Interviewer: The target is a DUF1878 domain-containing protein from Bacillaceae, or possibly one domain of it: MEDIIKRLEMLEYHQQLLIQMVDKNRHEFDWLIIKNRLTKEETAEFFELCEELNKKYQEQKADGFVFHVPLFQEFEKRLHSKLDCKEVIAACIKQGLYKELMIQLYKNLSN

The starting binder is a nanobody: DVQLVESGGGLVQPGGSLRLSCAASESTHGIYLMAWYRQGPGEQRELVAVIFVSDKTKYADSVKGRFTISRDNAKNMVYLLMSNLRPEDTAVYYCNRSSDGPWGQGTQVTVSS

The two are predicted to dock like this:
Amino acid sequence: MEDIIKRLEMLEYHQQLLIQMVDKNRHEFDWLIIKNRLTKEETAEFFELCEELNKKYQEQKADGFVFHVPLFQEFEKRLHSKLDCKEVIAACIKQGLYKELMIQLYKNLSN
Amino acid sequence: DVQLVESGGGLVQPGGSLRLSCAASESTHGIYLMAWYRQGPGEQRELVAVIFVSDKTKYADSVKGRFTISRDNAKNMVYLLMSNLRPEDTAVYYCNRSSDGPWGQGTQVTVSS
């Protein structure tokens, strides 16, 4: 038990050093994973949500009309509580993850 | 940017099998999902299979039980094993990490007797 704790402390220290060495440009979403301590499973859940919403978006776009407010409401409702909606949308746009969808969701952000 | 190159397509008889490959130009460790899409002539591109960073997989209903997506991170490869192929599986198959694109050349799969 103590060996595991000391190993975790060492890894966290090494992680802090690596974070300071990394240029965070083009890695804005990766940074949110680290900052908010998302697990692989939680990250997969986020991308599963994005794929579901992107499917809906692409179907609506093909039909000639996009209901961006309901898409945003579903995203906001289902987004993991560790993630801030505004930060995630901005990070995805900057990193090129679901960019078209995220631009539609961005229209609903209040500032 | 990660470049993705599809291969392994070809002509196959109904009931046959093919394995498609997707080679990534860089490590796949920072890629949160990889997916296979297909597009038939005059049709919209549709999701076929996805594998997430957690190794969870999902499939389109039309291919469940016949297709298997997998990956090999050591080789930076994603695979689509297609079994019991049908004429309606005829399409250009693309791999990507996002349904938005950009899209490569794809690999043609033709299922014909």

Where do they meet?

Designer: All structures and effects of sequence changes here are computed, not measured. With each chain numbered sequentially, the site is a mostly helical surface where the target's Phe29, Phe47 and Tyr98 lie alongside acidic residues, including Asp30, Glu41, Glu48 and Glu52. All three of the nanobody's binding loops, CDR1 to CDR3, touch it. Each candidate is compared with the reference, the best design so far.

Interviewer: The binder's Ser98, in CDR3, grazes the target's Tyr98. Ser98 to Thr: keep or toss, binding-wise?

Designer: Either; predicted binding is about the same. Threonine packs against Tyr98, presumably through its extra methyl, but the reference stays.

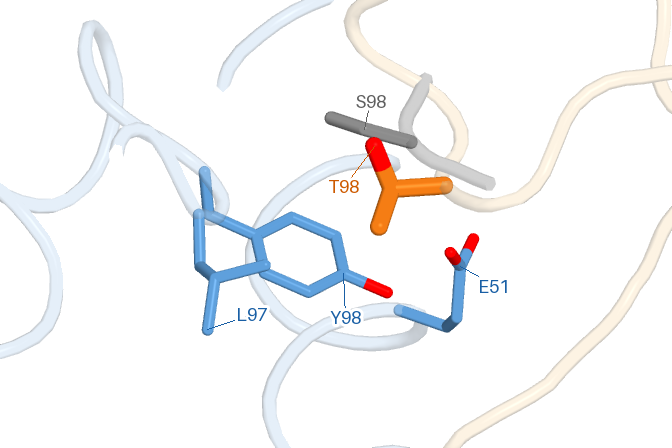
Ser98 to Thr near the target's Glu51, Leu97 and Tyr98, with the old side chain gray, the new one orange and target residues blue. Each close-up shows one of several predicted models, with close polar atoms joined by dashes; the text counts only contacts that most of the models share.

Interviewer: If Ser98 to Ile were adopted at that same light contact, would it be worth keeping?

Designer: Not especially; modelled binding barely changes. Isoleucine also rests on the target's Tyr98, so extra packing here seems to count for little. Serine remains.

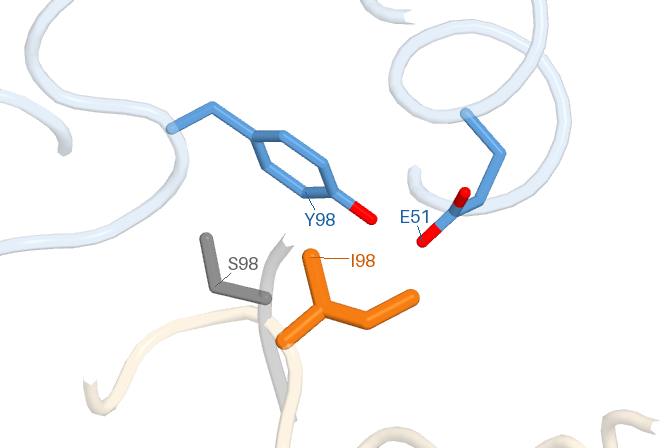
Ser98 to Ile beside the target's Glu51 and Tyr98.

Interviewer: In CDR1, Tyr32 packs against the target's Phe29, Ile33, Thr43, Phe47 and Leu97 and hydrogen-bonds to Asp30. What happens with Tyr32 to Lys?

Designer: Predicted binding deteriorates, and no reliable pose emerges. A flexible, charged chain is probably a poor substitute for a ring among these mostly nonpolar neighbours.

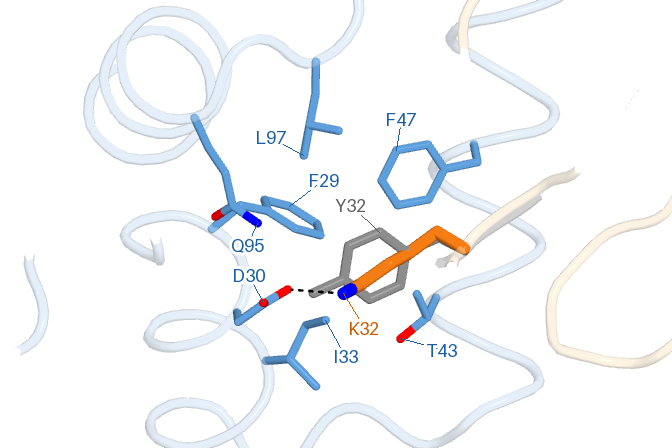
Tyr32 to Lys among the target's Phe29, Asp30, Ile33 and Phe47.

Interviewer: Does Tyr32 to Arg, in that same pocket, hurt binding?

Designer: Yes, badly, in the prediction, and the binder's placement is uncertain. Arginine could in principle pair with the target's Asp30, but that apparently cannot compensate for losing the ring.

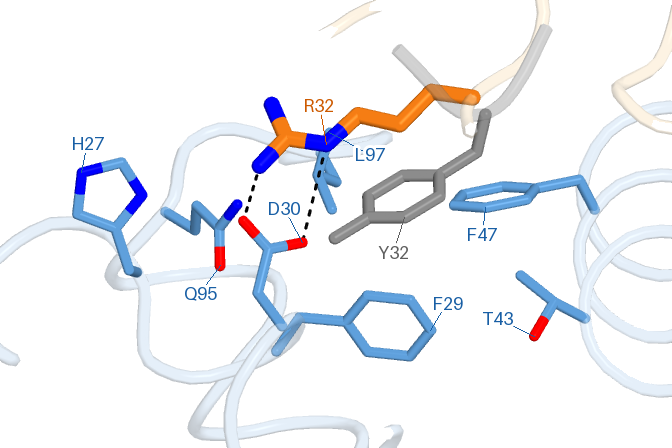
Tyr32 to Arg with the target's Phe29, Asp30 and Phe47.

Interviewer: Next door, Leu33 lies against the target's Phe47, Glu51 and Tyr98. Leu33 to Asn: keep or toss?

Designer: Toss; expected binding falls sharply, with no dependable pose. Asparagine is close to leucine in size but polar, which likely suits the two aromatic rings poorly.

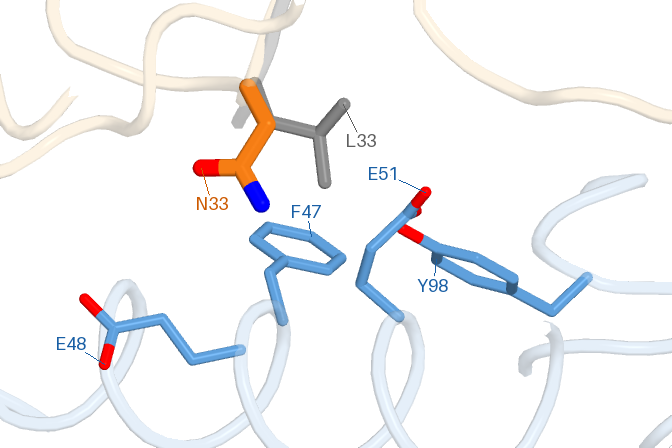
Leu33 to Asn near the target's Phe47, Glu51 and Tyr98.

Interviewer: Back at the ring between the target's Phe29 and Phe47, would Tyr32 to Gln be worth keeping?

Designer: No, predicted binding declines steeply and the pose is unresolved. Glutamine is neutral, which suggests that the trouble goes beyond charge to the missing aromatic surface.

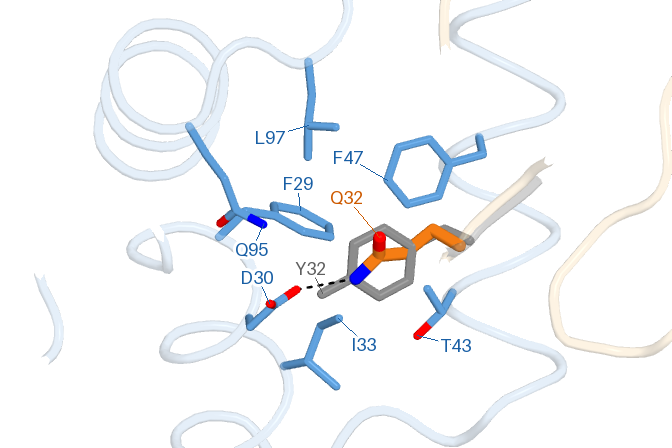
Tyr32 to Gln amid the target's Phe29, Asp30, Thr43 and Phe47.

Interviewer: In CDR2, Phe52 covers the target's Ala44, Phe47 and Glu48. What happens when the binder carries Phe52 to Ile?

Designer: Binding is predicted to weaken. Isoleucine keeps Ala44 and Glu48 but misses Phe47, and the binder's Lys58 loses its salt bridge to Glu48. Hydrophobicity alone seems insufficient without the ring's reach.

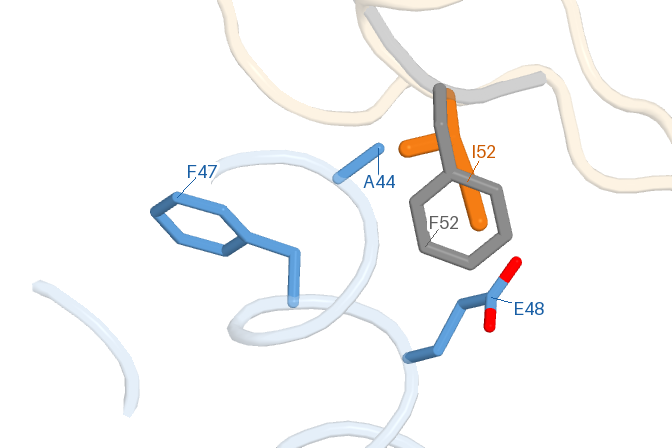
Phe52 to Ile facing the target's Ala44, Phe47 and Glu48.

Interviewer: Val53 sits against the target's Lys40, Thr43 and Ala44. Does Val53 to Lys hurt?

Designer: Yes, computed binding is far worse, with no trustworthy pose. A long, positive side chain may crowd this spot and repel Lys40.

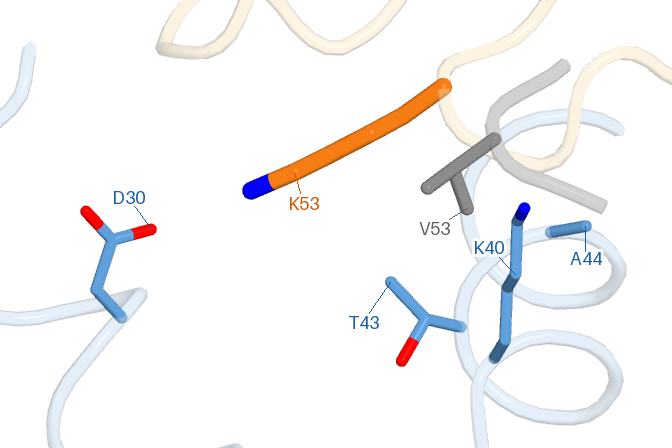
Val53 to Lys near the target's Lys40, Thr43 and Ala44.

Interviewer: Now a pair: Gly30 to Pro, at a CDR1 position without steady target contact, and Val53 to Ile, beside the target's Lys40, Thr43 and Ala44. Keep or toss?

Designer: Keep; predicted binding improves, making this the reference. Pro30 meets the target's Asp30, Ile53 packs only on Thr43, and the binder's His29 gains contact with the target's His27. Proline may steady the loop while isoleucine keeps position 53 nonpolar, but their contributions cannot be separated.

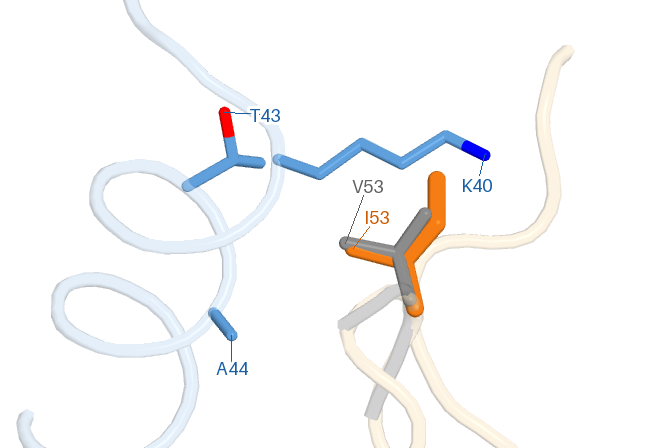
Val53 to Ile with the target's Lys40, Thr43 and Ala44.

Interviewer: Tyr32 now packs against the target's Phe29, Thr43 and Phe47, still bonding to Asp30. Would Tyr32 to Arg be worth adopting here?

Designer: No, modelled binding again drops heavily, leaving no clear pose. The pocket seems to need its ring in this background too.

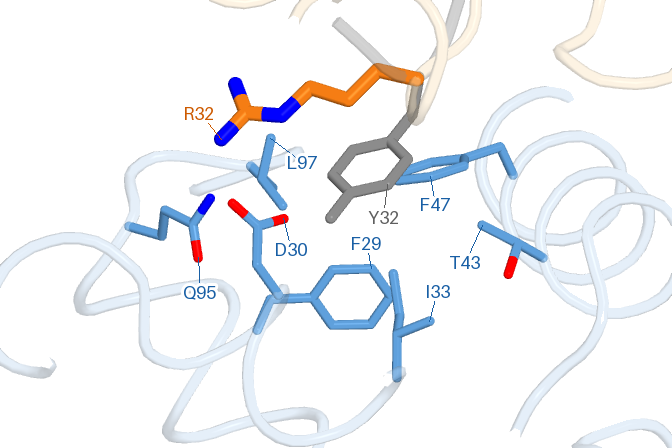
Tyr32 to Arg near the target's Phe29, Asp30, Thr43 and Phe47.

Interviewer: What happens with Tyr32 to Trp in that pocket, together with Ile53 to Arg at the contact with the target's Thr43?

Designer: Expected binding deteriorates greatly, and no convincing pose forms. Tryptophan may be too bulky, and arginine may repeat lysine's difficulty at 53. Either or both could be responsible.

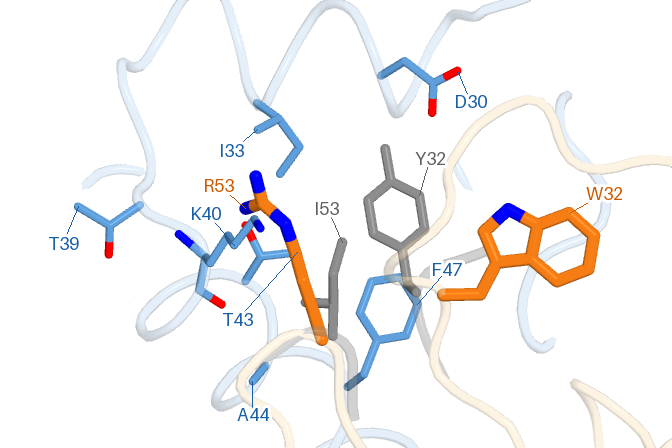
Tyr32 to Trp and Ile53 to Arg, laid onto the reference pose, with the target's Asp30, Lys40, Thr43 and Phe47.

Interviewer: Ser54, in CDR2, touches the target's Lys40 and Glu41. Does Ser54 to Glu hurt?

Designer: Yes, it lowers predicted binding. Glutamate packs against Lys40 and Ala44 without forming a salt bridge, and leaves Glu41. Its negative charge is plausibly unwelcome on this acidic helix.

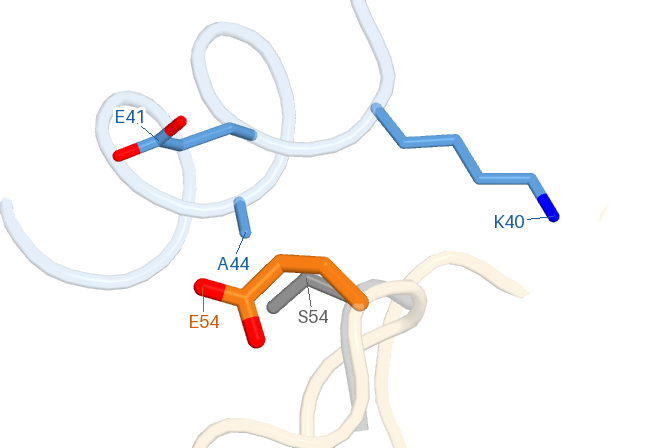
Ser54 to Glu beside the target's Lys40, Glu41 and Ala44.

Interviewer: Leu33 currently rests on the target's Phe47. Leu33 to Thr: keep or toss?

Designer: Toss; computed binding is much poorer and the pose doubtful. Like asparagine, threonine is more polar than leucine, and it is shorter, so it probably covers Phe47 badly.

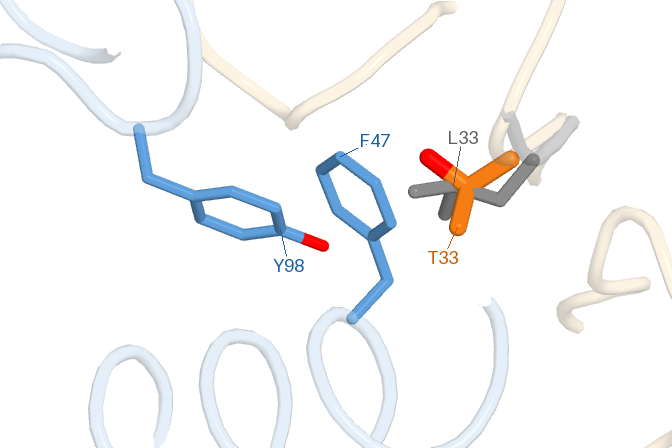
Leu33 to Thr with the target's Phe47 and Tyr98.

Interviewer: Take Tyr32 to Asp, in the aromatic pocket, plus Asp100 to Gly. In CDR3, Asp100 touches the target's Tyr98 and bonds to the backbone of Lys99, near the like-charged Glu100. Worth keeping?

Designer: No, predicted binding declines severely, without a credible pose. Aspartate at 32 would remove the ring and put a negative charge near the target's Asp30. Glycine could ease repulsion at the cost of a hydrogen bond, but its own effect is unknown.

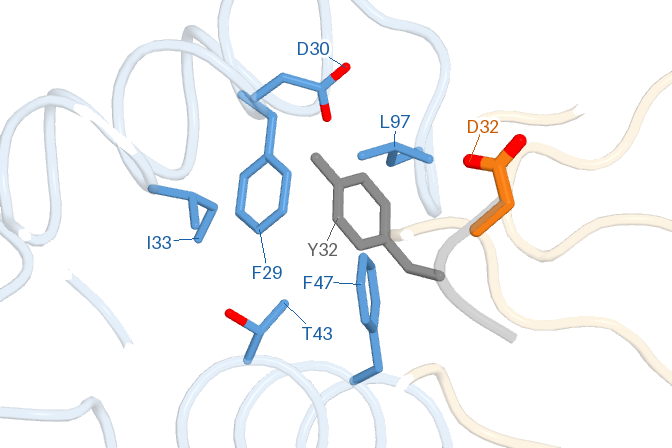
Tyr32 to Asp among the target's Phe29, Asp30 and Phe47.

Interviewer: Ser99, also in CDR3, hydrogen-bonds to the target's Asn54. What happens with Ser99 to Pro?

Designer: Binding is expected to improve, and this becomes the reference. Proline trades that bond for packing on the target's Tyr98 and may stiffen the loop. Elsewhere, the binder's Ile53, Lys56 and Asp100 gain packing on Ala44, Glu48 and Lys99 respectively, while its Phe52, Ser54 and Lys58 lose packing on Ala44, Glu41 and Glu48. The benefit may therefore not be purely local.

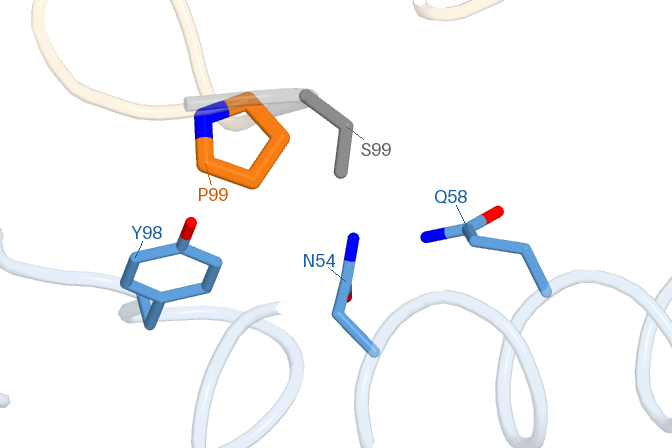
Ser99 to Pro near the target's Asn54, Gln58 and Tyr98.

Interviewer: Leu33 now contacts the target's Phe47 and Tyr98, while Ser98 brushes its Gly96 and Tyr98. Does Leu33 to Asn with Ser98 to Ile hurt?

Designer: Yes, greatly, as modelled, and the binder has no settled position. Asparagine is the likelier cause: alone in the starting design it was very damaging, whereas the isoleucine made little difference.

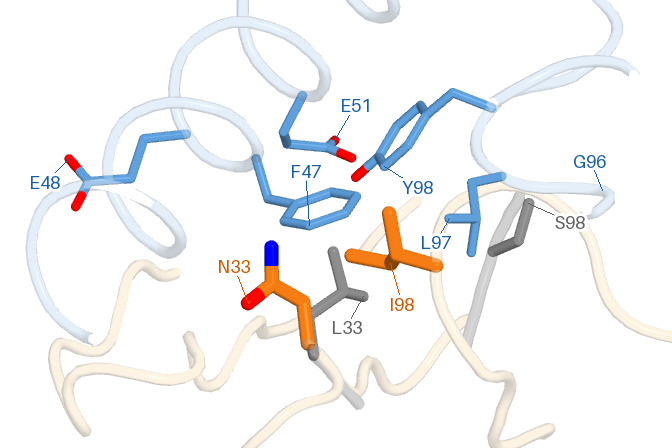
Leu33 to Asn and Ser98 to Ile, laid onto the reference pose, with the target's Phe47, Glu51, Gly96 and Tyr98.

Interviewer: The binder's Ser54 now only skims the target's Lys40 and Ala44. Ser54 to Asn: keep or toss?

Designer: Keep; predicted binding improves, giving a new reference. Asparagine hydrogen-bonds to the target's Glu41 and Glu48 and packs against Glu41 and Ala44. The binder's Phe52 gains contact with Glu51, while Lys56 loses packing on Glu48 but retains a salt bridge. A neutral amide probably fits because it reaches farther than serine and, unlike glutamate, readily donates hydrogen bonds to acids.

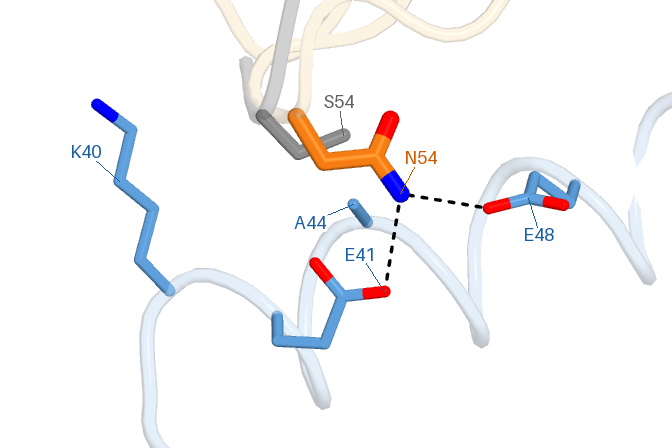
Ser54 to Asn with the target's Lys40, Glu41, Ala44 and Glu48.

Interviewer: Which design comes out best overall?

Designer: That last candidate, carrying Gly30 to Pro, Val53 to Ile, Ser99 to Pro and Ser54 to Asn. It is predicted to bind far better than the start, though its modelled interface is only moderately certain.

Its sequence is: DVQLVESGGGLVQPGGSLRLSCAASESTHPIYLMAWYRQGPGEQRELVAVIFINDKTKYADSVKGRFTISRDNAKNMVYLLMSNLRPEDTAVYYCNRSPDGPWGQGTQVTVSS

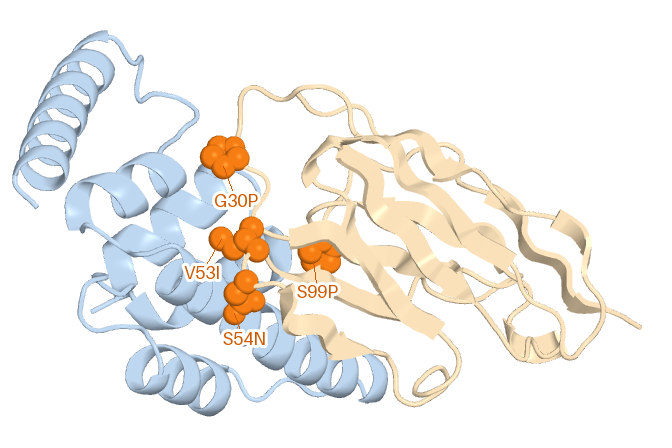
The whole final complex, with the target pale blue, the binder pale orange and side chains differing from the start as orange spheres.

Interviewer: So what does this target want from a binder?

Designer: The predictions favor a nonpolar core around the target's Phe47, made of the binder's Tyr32, Leu33 and Phe52, with the tyrosine also bonding to Asp30. Beside it they favor a branched hydrophobic residue at binder position 53 and a neutral hydrogen-bond donor at 54. The binder's Lys56 and Lys58 pair with the target's Glu48 and Glu52, and its Asp100 bonds to the target's backbone, though none was changed alone. Proline is favored at 99, and at 30 in combination with Ile53, while binder position 98 tolerates serine, threonine or isoleucine.

They argue against trading the ring at 32 for a charged or amide side chain, making 33 polar, shrinking 52, or placing positive charge at 53 or negative charge at 54. Even on this acidic surface, preserving the nonpolar core appears to matter more than adding opposite charges.